# A nanobody against Cafeteria roenbergensis ferroxidase

## The starting design

The target was a ferroxidase from Cafeteria roenbergensis, possibly a single domain of it. Every structure and outcome here came from prediction, not measurement. Numbering runs sequentially along each chain rather than by an antibody scheme.

Target: MALATAEKRGAPMQFSQRFIASECAAEPVSELNEAEFHGIADDLLEDLEGRLDALDDFLDDAELTNSQGVLTASLGDKGTYVLNKQTPNRQVWWSSPVSGPKRFYWNAEEKKWMGTRDGTELVSLLRRELKQLLGSEFEL

Starting nanobody: QVQLVESGGGLVQAGGSLRLSCAASGFDISTIIQYWYRQAPGKEREWVAAIVAIRGSKEYADSVKGRFTISRDNAKNTVYLQMNSLKPEDTAVYYCYVYAGKDYWGQGTQVTVSA

Predicted complex (target, then binder):
């Protein structure tokens, strides 16, 4: 409980410190119904698959699969990304060799996938991490 | 055909421990993310933990972090949830879940923690 401190501090919203006294910090949830979630999540995975096709230009041993709601991008010795739909929460699960596990929800106002804990935008994070892993700019 | 079967639930006193198992068939747990959910009486089903089978990366809901540990045995195609320092608030039916083209749920296993 995050410094939560149900007991004291905090910050994303001033009053949130007090409200967490009796509640766990709630993670954002998409307002999507199930069909909308699948459409938007599949669009994400398909878009990322298409963009990541260029990994072959950087790595001899890159492998990319997108099947049954699981996108896997293996970067050889640099590690493996896995993204998977998590329907009950309307979230996309993310596993990164750099940032570890994260969960992303669809933010309809921003029209972006945002991290549940830190508000990081998914595509921007992936771009930064690929630049770190590949040592050069990857067009994402 | 994908199937998930939970086991290991039971009655335990507060402070005790239980280990749940989720035996999977019809897919290889090493290729997907496996999740645990739970549902207490009168409440909505809530996420508890997840493991990325390829990498072994793990994440937990804040309410169980530090007390529960998810793990796997790829040879047995089974995922485990070790639950320590159990509290009455952990009383729920525990489900394993995966998404592999569609949603798959196990039948659930009851965990009851008495004060």
């Amino acid at each position: 409980m995050a410094l939560a401190t149900a007991e004291k501090r905090g910050a994303p919203m001033q009053f949130s410190q007090r409200f967490i006294a009796s509640e766990c910090a709630a993670e954002p949830v998409s307002e999507l119904n199930e069909a909308e979630f699948h459409g938007i999540a599949d669009d994400l995975l398909e878009d990322l698959e298409g963009r990541l096709d260029a990994l072959d230009d950087f790595l001899d041993d890159a492998e990319l699969t997108n099947s049954q709601g699981v996108l896997t991008a293996s970067l050889g010795d640099k590690g493996t990304y896995v993204l998977n739909k998590q329907t009950p929460n309307r979230q996309v699960w993310w596993s990164s060799p750099v940032s570890g596990p994260k969960r992303f929800y669809w933010n309809a106002e921003e029209k972006k996938w945002m991290g549940t804990r830190d508000g990081t935008e998914l595509v921007s994070l992936l771009r930064r991490e690929l630049k770190q892993l590949l040592g050069s700019e990857f067009e994402l | 055909q994908v199937q998930l079967v939970e086991s290991g639930g039971g009655l335990v006193q507060a402070g005790g421990s239980l280990r749940l198992s989720c035996a999977a068939s019809g897919f290889d747990i090493s290729t997907i993310i496996q999740y645990w959910y739970r549902q207490a009486p009168g409440k909505e089903r809530e996420w508890v933990a997840a493991i990325v089978a390829i990498r072994g990366s793990k994440e937990y809901a804040d309410s169980v972090k530090g007390r529960f540990t998810i793990s796997r045995d790829n040879a047995k195609n089974t995922v485990y949830l070790q639950m320590n320092s159990l509290k009455p608030e952990d009383t729920a039916v525990y489900y394993c879940y995966v998404y592999a083209g569609k949603d798959y749920w196990g039948q659930g296993t009851q965990v009851t923690v008495s004060a």

The nanobody lay across the target's sheet, with binder Ile33, Tyr35, Trp47, Ala50, Val52 and Glu59 gathered around target Trp93. Binder Tyr37, Tyr97 and Trp105 packed against target Pro88, while CDR3 reached target His38, Gln68 and Lys85. All swaps below were in the binder.

## The sheet and its flanking loops

The first mutant, p.Thr31Arg with p.Ile33Val, scored above the start and became the current lead. In CDR1, Arg31 only brushed the target, as threonine had. The smaller Val33 gave up target Val82, kept its packing on Asn84 and Trp93, and added a backbone hydrogen bond to Asn84. Binder Ser57 gained a bond to target Ser95, while binder Tyr35 and Trp47 lost contacts. The shorter side chain may have let the backbone approach, though neither swap was tested alone.

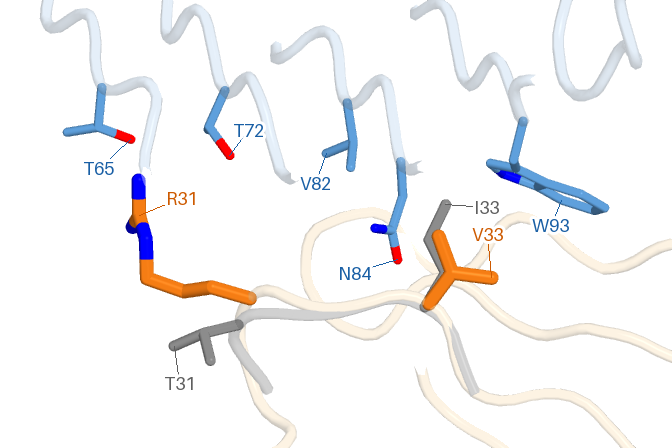
Swaps p.Ile33Val and p.Thr31Arg near target Val82, Asn84 and Trp93, with the old binder laid onto the new pose (old side chains gray, new orange, target blue). These views use one predicted model apiece and draw its polar contacts as dashes; only those that persist from model to model count as bonds in the text.

With p.Glu59Val and p.Gly101Ser, computed binding fell sharply, and no reliable pose emerged. Glu59 in CDR2 had packed on target Trp93 and Pro101 and formed a salt bridge with Arg117, which valine cannot do. Gly101 in CDR3 had bonded backbone to backbone with target Gln68, possibly in a geometry that disfavored any side chain.

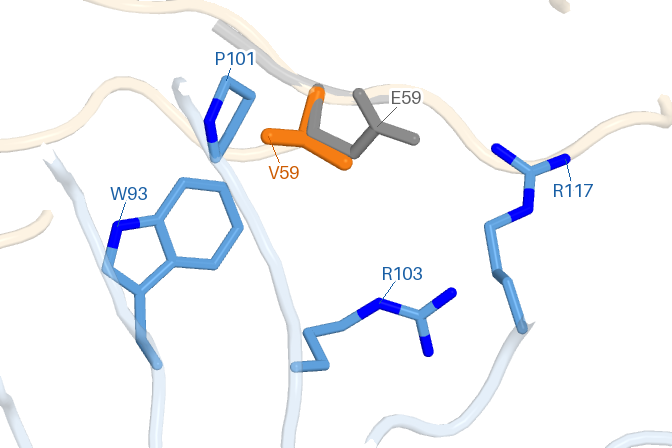
Swap p.Glu59Val, laid onto the earlier pose, near target Trp93, Pro101, Arg103 and Arg117.

A mutant combining p.Asp28Thr, p.Ile32Tyr, p.Val33Ile and p.Val52Ala came out far behind in the prediction. Its placement was uncertain. Asp28 had made no steady contact, Ile32 had touched target Val70, and isoleucine at 33 had been tolerated in the start. Alanine at 52 may have left a gap over target Val82 and Trp93.

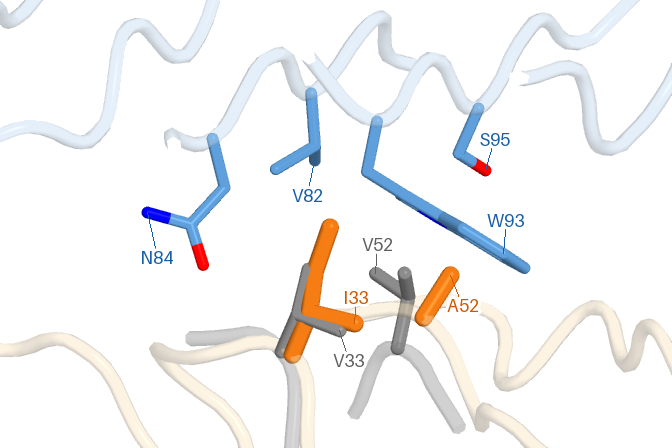
Swaps p.Val33Ile and p.Val52Ala beside target Val82, Asn84, Trp93 and Ser95.

The pair p.Glu59Arg and p.Asp103Tyr was expected to reduce affinity greatly, and gave no dependable complex. Arginine put a positive charge where Glu59 had paired with target Arg117, plausibly causing repulsion. Tyrosine removed the like-charge pairing of Asp103 with target Glu34, but also replaced a compact hydrogen-bond partner for target Thr87 with a bulky ring.

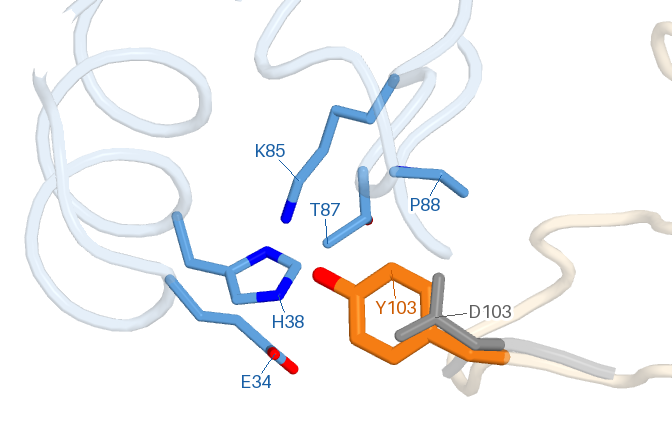
Swap p.Asp103Tyr, laid onto the earlier pose, near target Glu34, Lys85, Thr87 and Pro88.

## Around target Asn84, Lys85 and Trp93

For p.Tyr35Pro with p.Tyr99Arg, the predicted effect was strongly negative. The mutant could not be placed with confidence. Tyr35 had packed on target Gln86, and proline could distort the binder's strand there. Tyr99 in CDR3 had rested against target His38, Gln68, Gly69 and Lys85 and hydrogen-bonded to Asn84 and Lys85; arginine may have suited that lysine poorly.

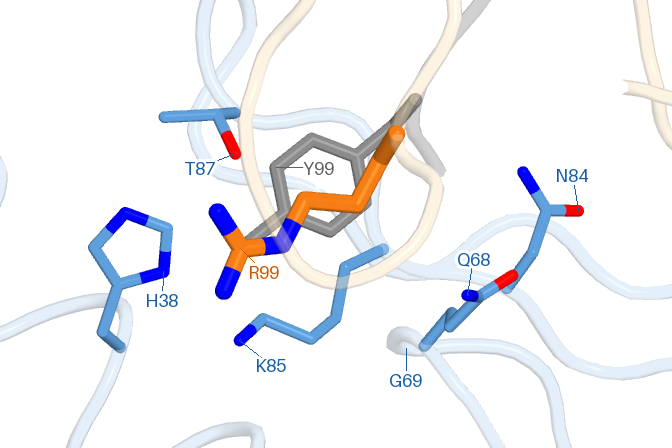
Swap p.Tyr99Arg among target His38, Gln68, Gly69, Asn84 and Lys85.

The mutant carrying p.Val33Ala and p.Tyr99His scored far below the current lead, without a convincing pose. Both side chains shrank, so alanine probably covered less of target Asn84 and Trp93, and histidine less of the surface between target His38 and Lys85.

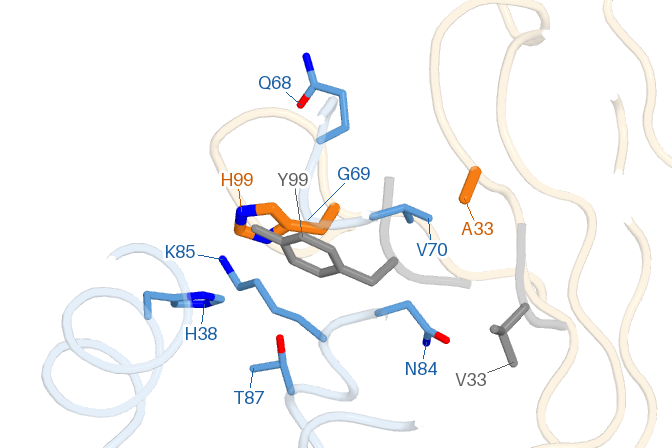
Swaps p.Tyr99His and p.Val33Ala near target His38, Gln68, Val70, Asn84 and Lys85.

Computed binding went down with p.Val33Leu and p.Arg55Leu. Leu33 still touched target Trp93 but lost both the packing and the backbone bond at Asn84, suggesting that its shape fitted less well. In CDR2, Leu55 packed on target Ser95, whereas arginine had grazed Gly79. Binder Tyr35 and Trp47 regained contact with target Trp93, which evidently did not compensate.

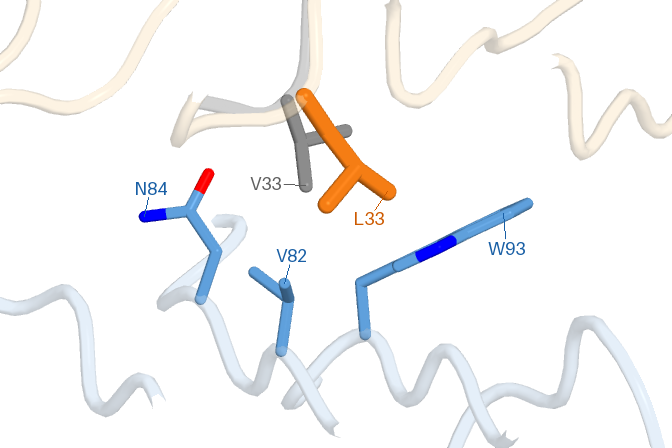
Swap p.Val33Leu beside target Val82, Asn84 and Trp93.

Together, p.Val52Thr and p.Gly101Tyr fell far behind in the prediction and left the binding mode unresolved. Threonine kept valine's shape but brought a hydroxyl to the nonpolar contact with target Val82 and Trp93. Tyrosine may have crowded the backbone pairing that Gly101 had made with target Gln68.

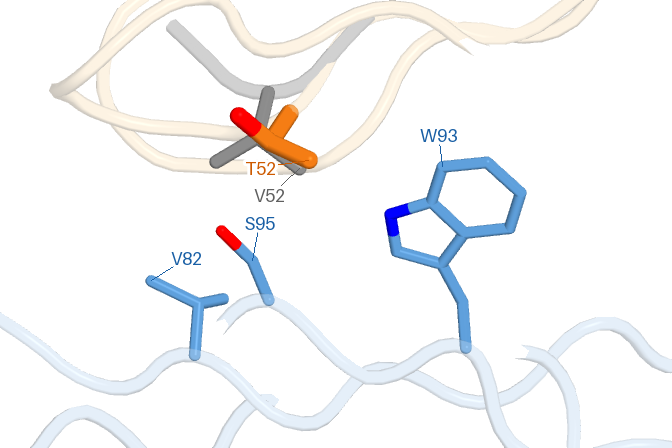
Swap p.Val52Thr beside target Val82, Trp93 and Ser95.

## CDR3 and its neighbors

Swapping in p.Ala50Val and p.Asp103Asn was expected to reduce affinity heavily. No trustworthy pose was found. Valine added bulk where Ala50 in CDR2 had met target Trp93. Asparagine removed the charge near target Glu34 and could in principle still bond to Thr87, so the earlier contacts did not explain so large a drop.

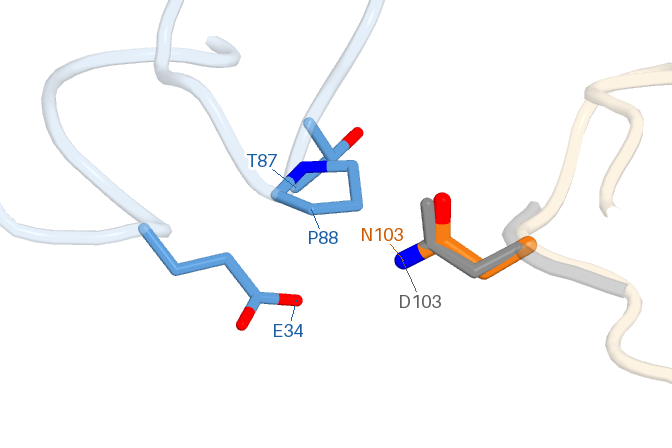
Swap p.Asp103Asn, laid onto the earlier pose, near target Glu34, Thr87 and Pro88.

The predicted effect of p.Tyr99Glu with p.Gly101Arg was severely negative, and the complex was poorly defined. Glutamate might have paired with target Lys85, but it lacked the ring that had packed across that patch. Arginine placed a long side chain where glycine had lain against target Gln68.

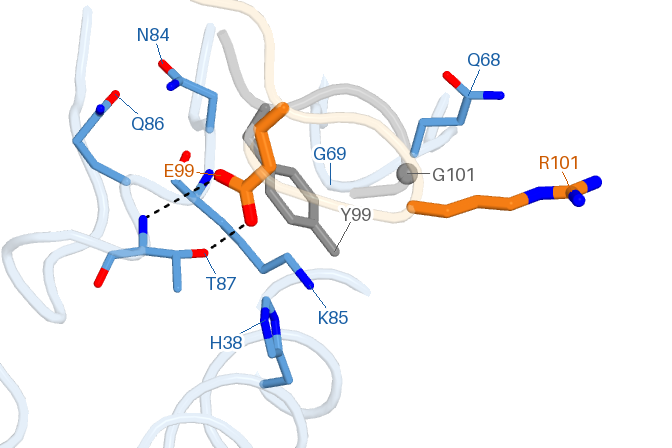
Swaps p.Tyr99Glu and p.Gly101Arg near target His38, Gln68, Gly69 and Lys85.

A mutant with p.Ile54Tyr, p.Arg55Tyr, p.Tyr97Trp and p.Tyr99Val scored far below the current lead and had no credible placement. Ile54 had packed on target Thr80, with Arg55 at the periphery. Tryptophan at 97 may have disturbed tyrosine's bond to the target Thr87 backbone and its packing on Pro88, while valine removed the ring at 99. The four effects could not be separated.

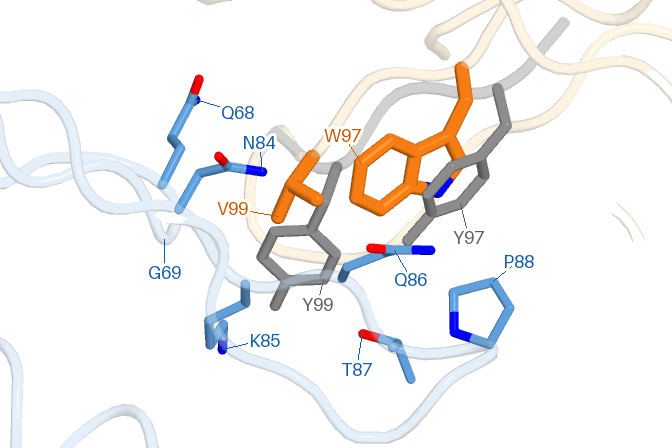
Swaps p.Tyr99Val and p.Tyr97Trp near target Gln68, Lys85, Thr87 and Pro88.

## The rim at target Ser95 and Gln68

The combination of p.Arg55Asn and p.Lys58Ala came out ahead in the prediction and was carried forward as the current lead. Both CDR2 positions touched the target only lightly before and after. Binder Tyr35 regained target Trp93 and binder Tyr97 added a bond to Thr87, while binder Ile54 and Ser57 lost contacts. Shedding two positive charges may have helped on a face bearing target Arg103 and Arg117, but the contacts offered no clear explanation.

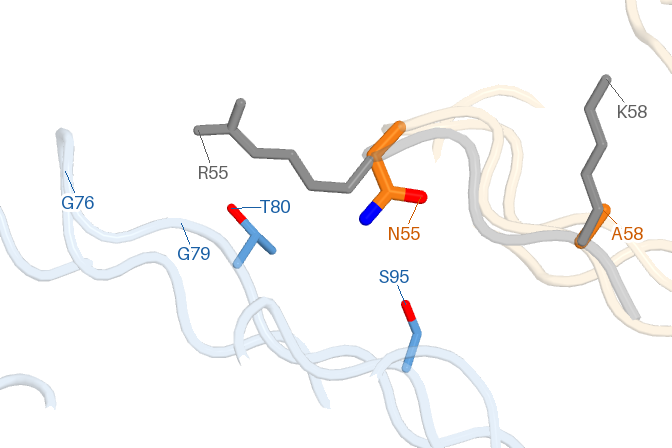
Swaps p.Arg55Asn and p.Lys58Ala near target Gly76, Gly79, Thr80 and Ser95.

With p.Arg31Lys and p.Val52Ile, computed binding was about unchanged, and the current lead stayed. Lys31 remained peripheral, and Ile52 kept target Val82 but lost Trp93. Binder Ile54 and Ser57 picked up packing on target Thr80 and Pro101, while binder Tyr97 lost its added bond. These conservative swaps apparently traded contacts evenly.

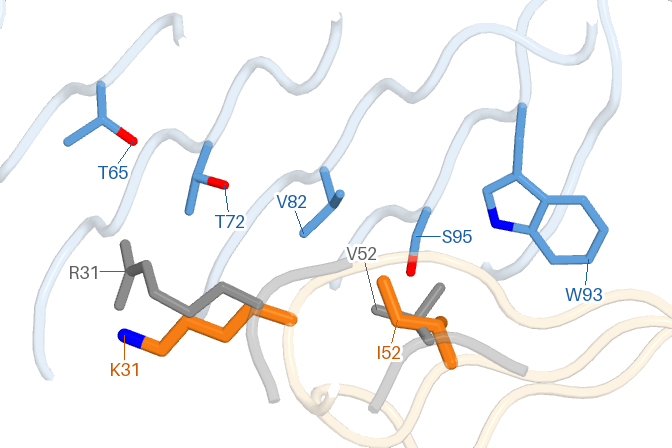
Swaps p.Val52Ile and p.Arg31Lys near target Thr65, Thr72, Val82, Trp93 and Ser95.

A mutant bearing p.Ile29Phe, p.Ile32Phe, p.Gln34Met and p.Ser57Asp was expected to enhance affinity and became the current lead. Phe32 extended the packing on target Val70 to Gln68, and neighboring binder Arg31 now hydrogen-bonded to target Ser67 and Gln68. Asp57 turned serine's slight contact into a hydrogen bond with target Ser95 and packing on Pro101. Positions 29 and 34 made no steady contact, though they may have shaped CDR1. Binder Tyr97 and Tyr99 each lost a bond. Better contact at both rims plausibly outweighed that, with no single swap isolated.

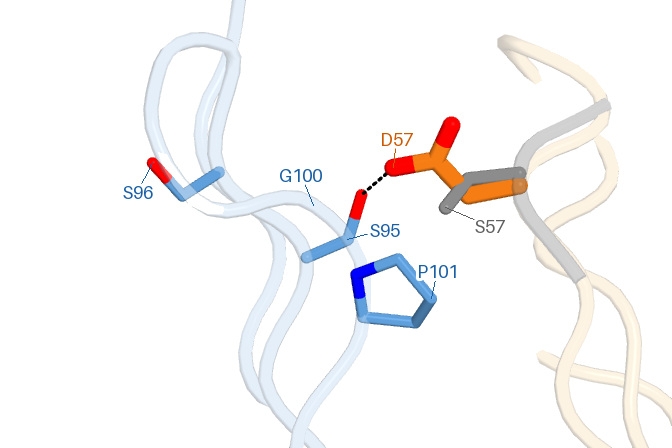
Swap p.Ser57Asp beside target Ser95, Ser96, Gly100 and Pro101.

The set p.Arg31Glu, p.Ala50Val, p.Tyr99Ser and p.Asp103Glu scored below the current lead. Glu31 lost arginine's bonds to target Ser67 and Gln68. Ser99 hydrogen-bonded with target Asn84 and Lys85 but lost all of the ring's packing. Val50 still touched target Trp93 and Glu103 still bonded to Thr87, making positions 31 and 99 the likelier causes.

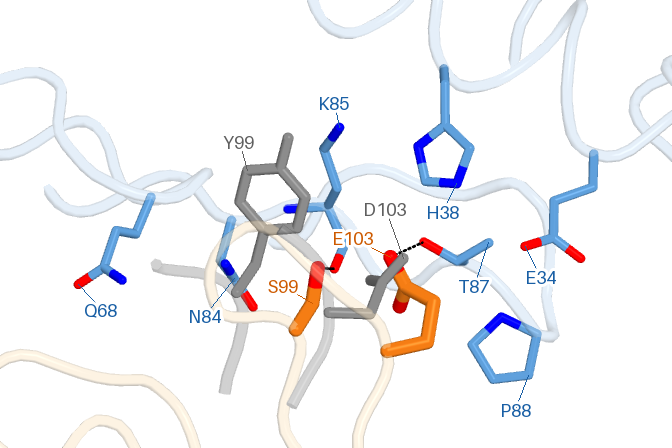
Swaps p.Tyr99Ser and p.Asp103Glu near target Glu34, His38, Asn84, Lys85 and Thr87.

With p.Val33Met and p.Asp103Thr, computed binding dropped steeply. Met33 kept the packing on target Asn84 and Trp93, but binder Tyr35 lost the bond to Asn84 that it made in the current lead, perhaps through crowding. Thr103 lost aspartate's hydrogen bond and packing at target Thr87. A new salt bridge from binder Glu59 to target Arg103 did not offset these losses.

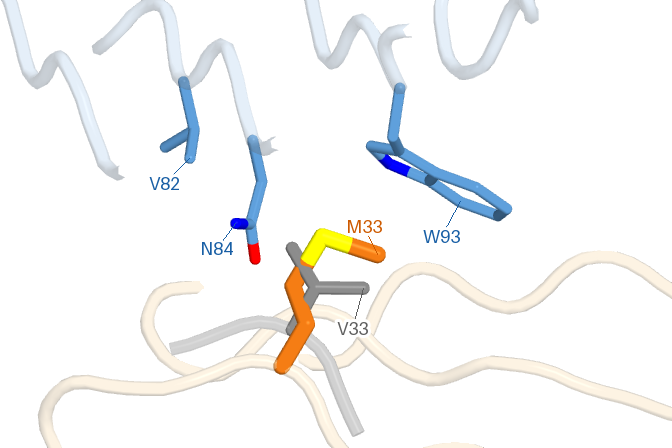
Swap p.Val33Met beside target Val82, Asn84 and Trp93.

## What the target asked of a binder

The best design carried p.Ile29Phe, p.Thr31Arg, p.Ile32Phe, p.Ile33Val, p.Gln34Met, p.Arg55Asn, p.Ser57Asp and p.Lys58Ala. It came out far ahead of the start in the prediction, with a confidently modelled interface.

Final nanobody: QVQLVESGGGLVQAGGSLRLSCAASGFDFSRFVMYWYRQAPGKEREWVAAIVAINGDAEYADSVKGRFTISRDNAKNTVYLQMNSLKPEDTAVYYCYVYAGKDYWGQGTQVTVSA

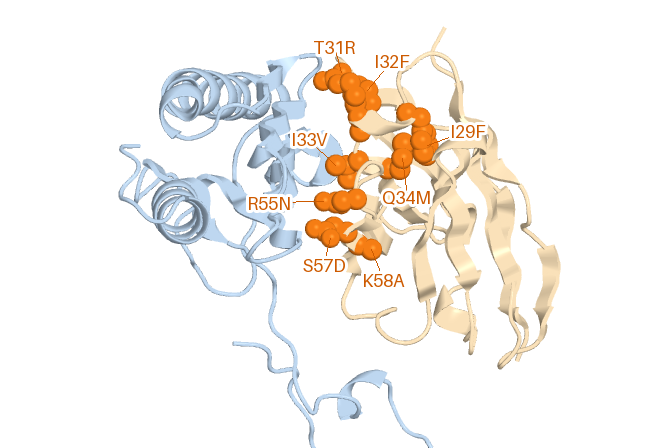
The whole final complex, with the target pale blue, the binder pale orange and side chains differing from the start as orange spheres.

The predictions favored compact nonpolar residues against the sheet around target Trp93, namely binder Val33, Ala50 and Val52, flanked by Tyr35, Trp47 and Glu59. Binder Tyr37, Tyr97 and Trp105 supplied rings against target Pro88. In CDR3, the favored pattern was Tyr99 packed against target Lys85, Gly101 pairing with the Gln68 backbone, and Asp103 bonding to Thr87 despite the nearby target Glu34. At the rims, the best design placed binder Arg31 and Phe32 along target residues 67 to 70, and polar Asn55 and Asp57 in hydrogen bonds with target Ser95.

The predictions argued against losing the tyrosine at binder position 99, adding a side chain at 101, removing the acid at 59 or 103, or putting leucine, methionine or alanine at 33. Every mutant changed several residues, so these preferences remained inferences from combinations.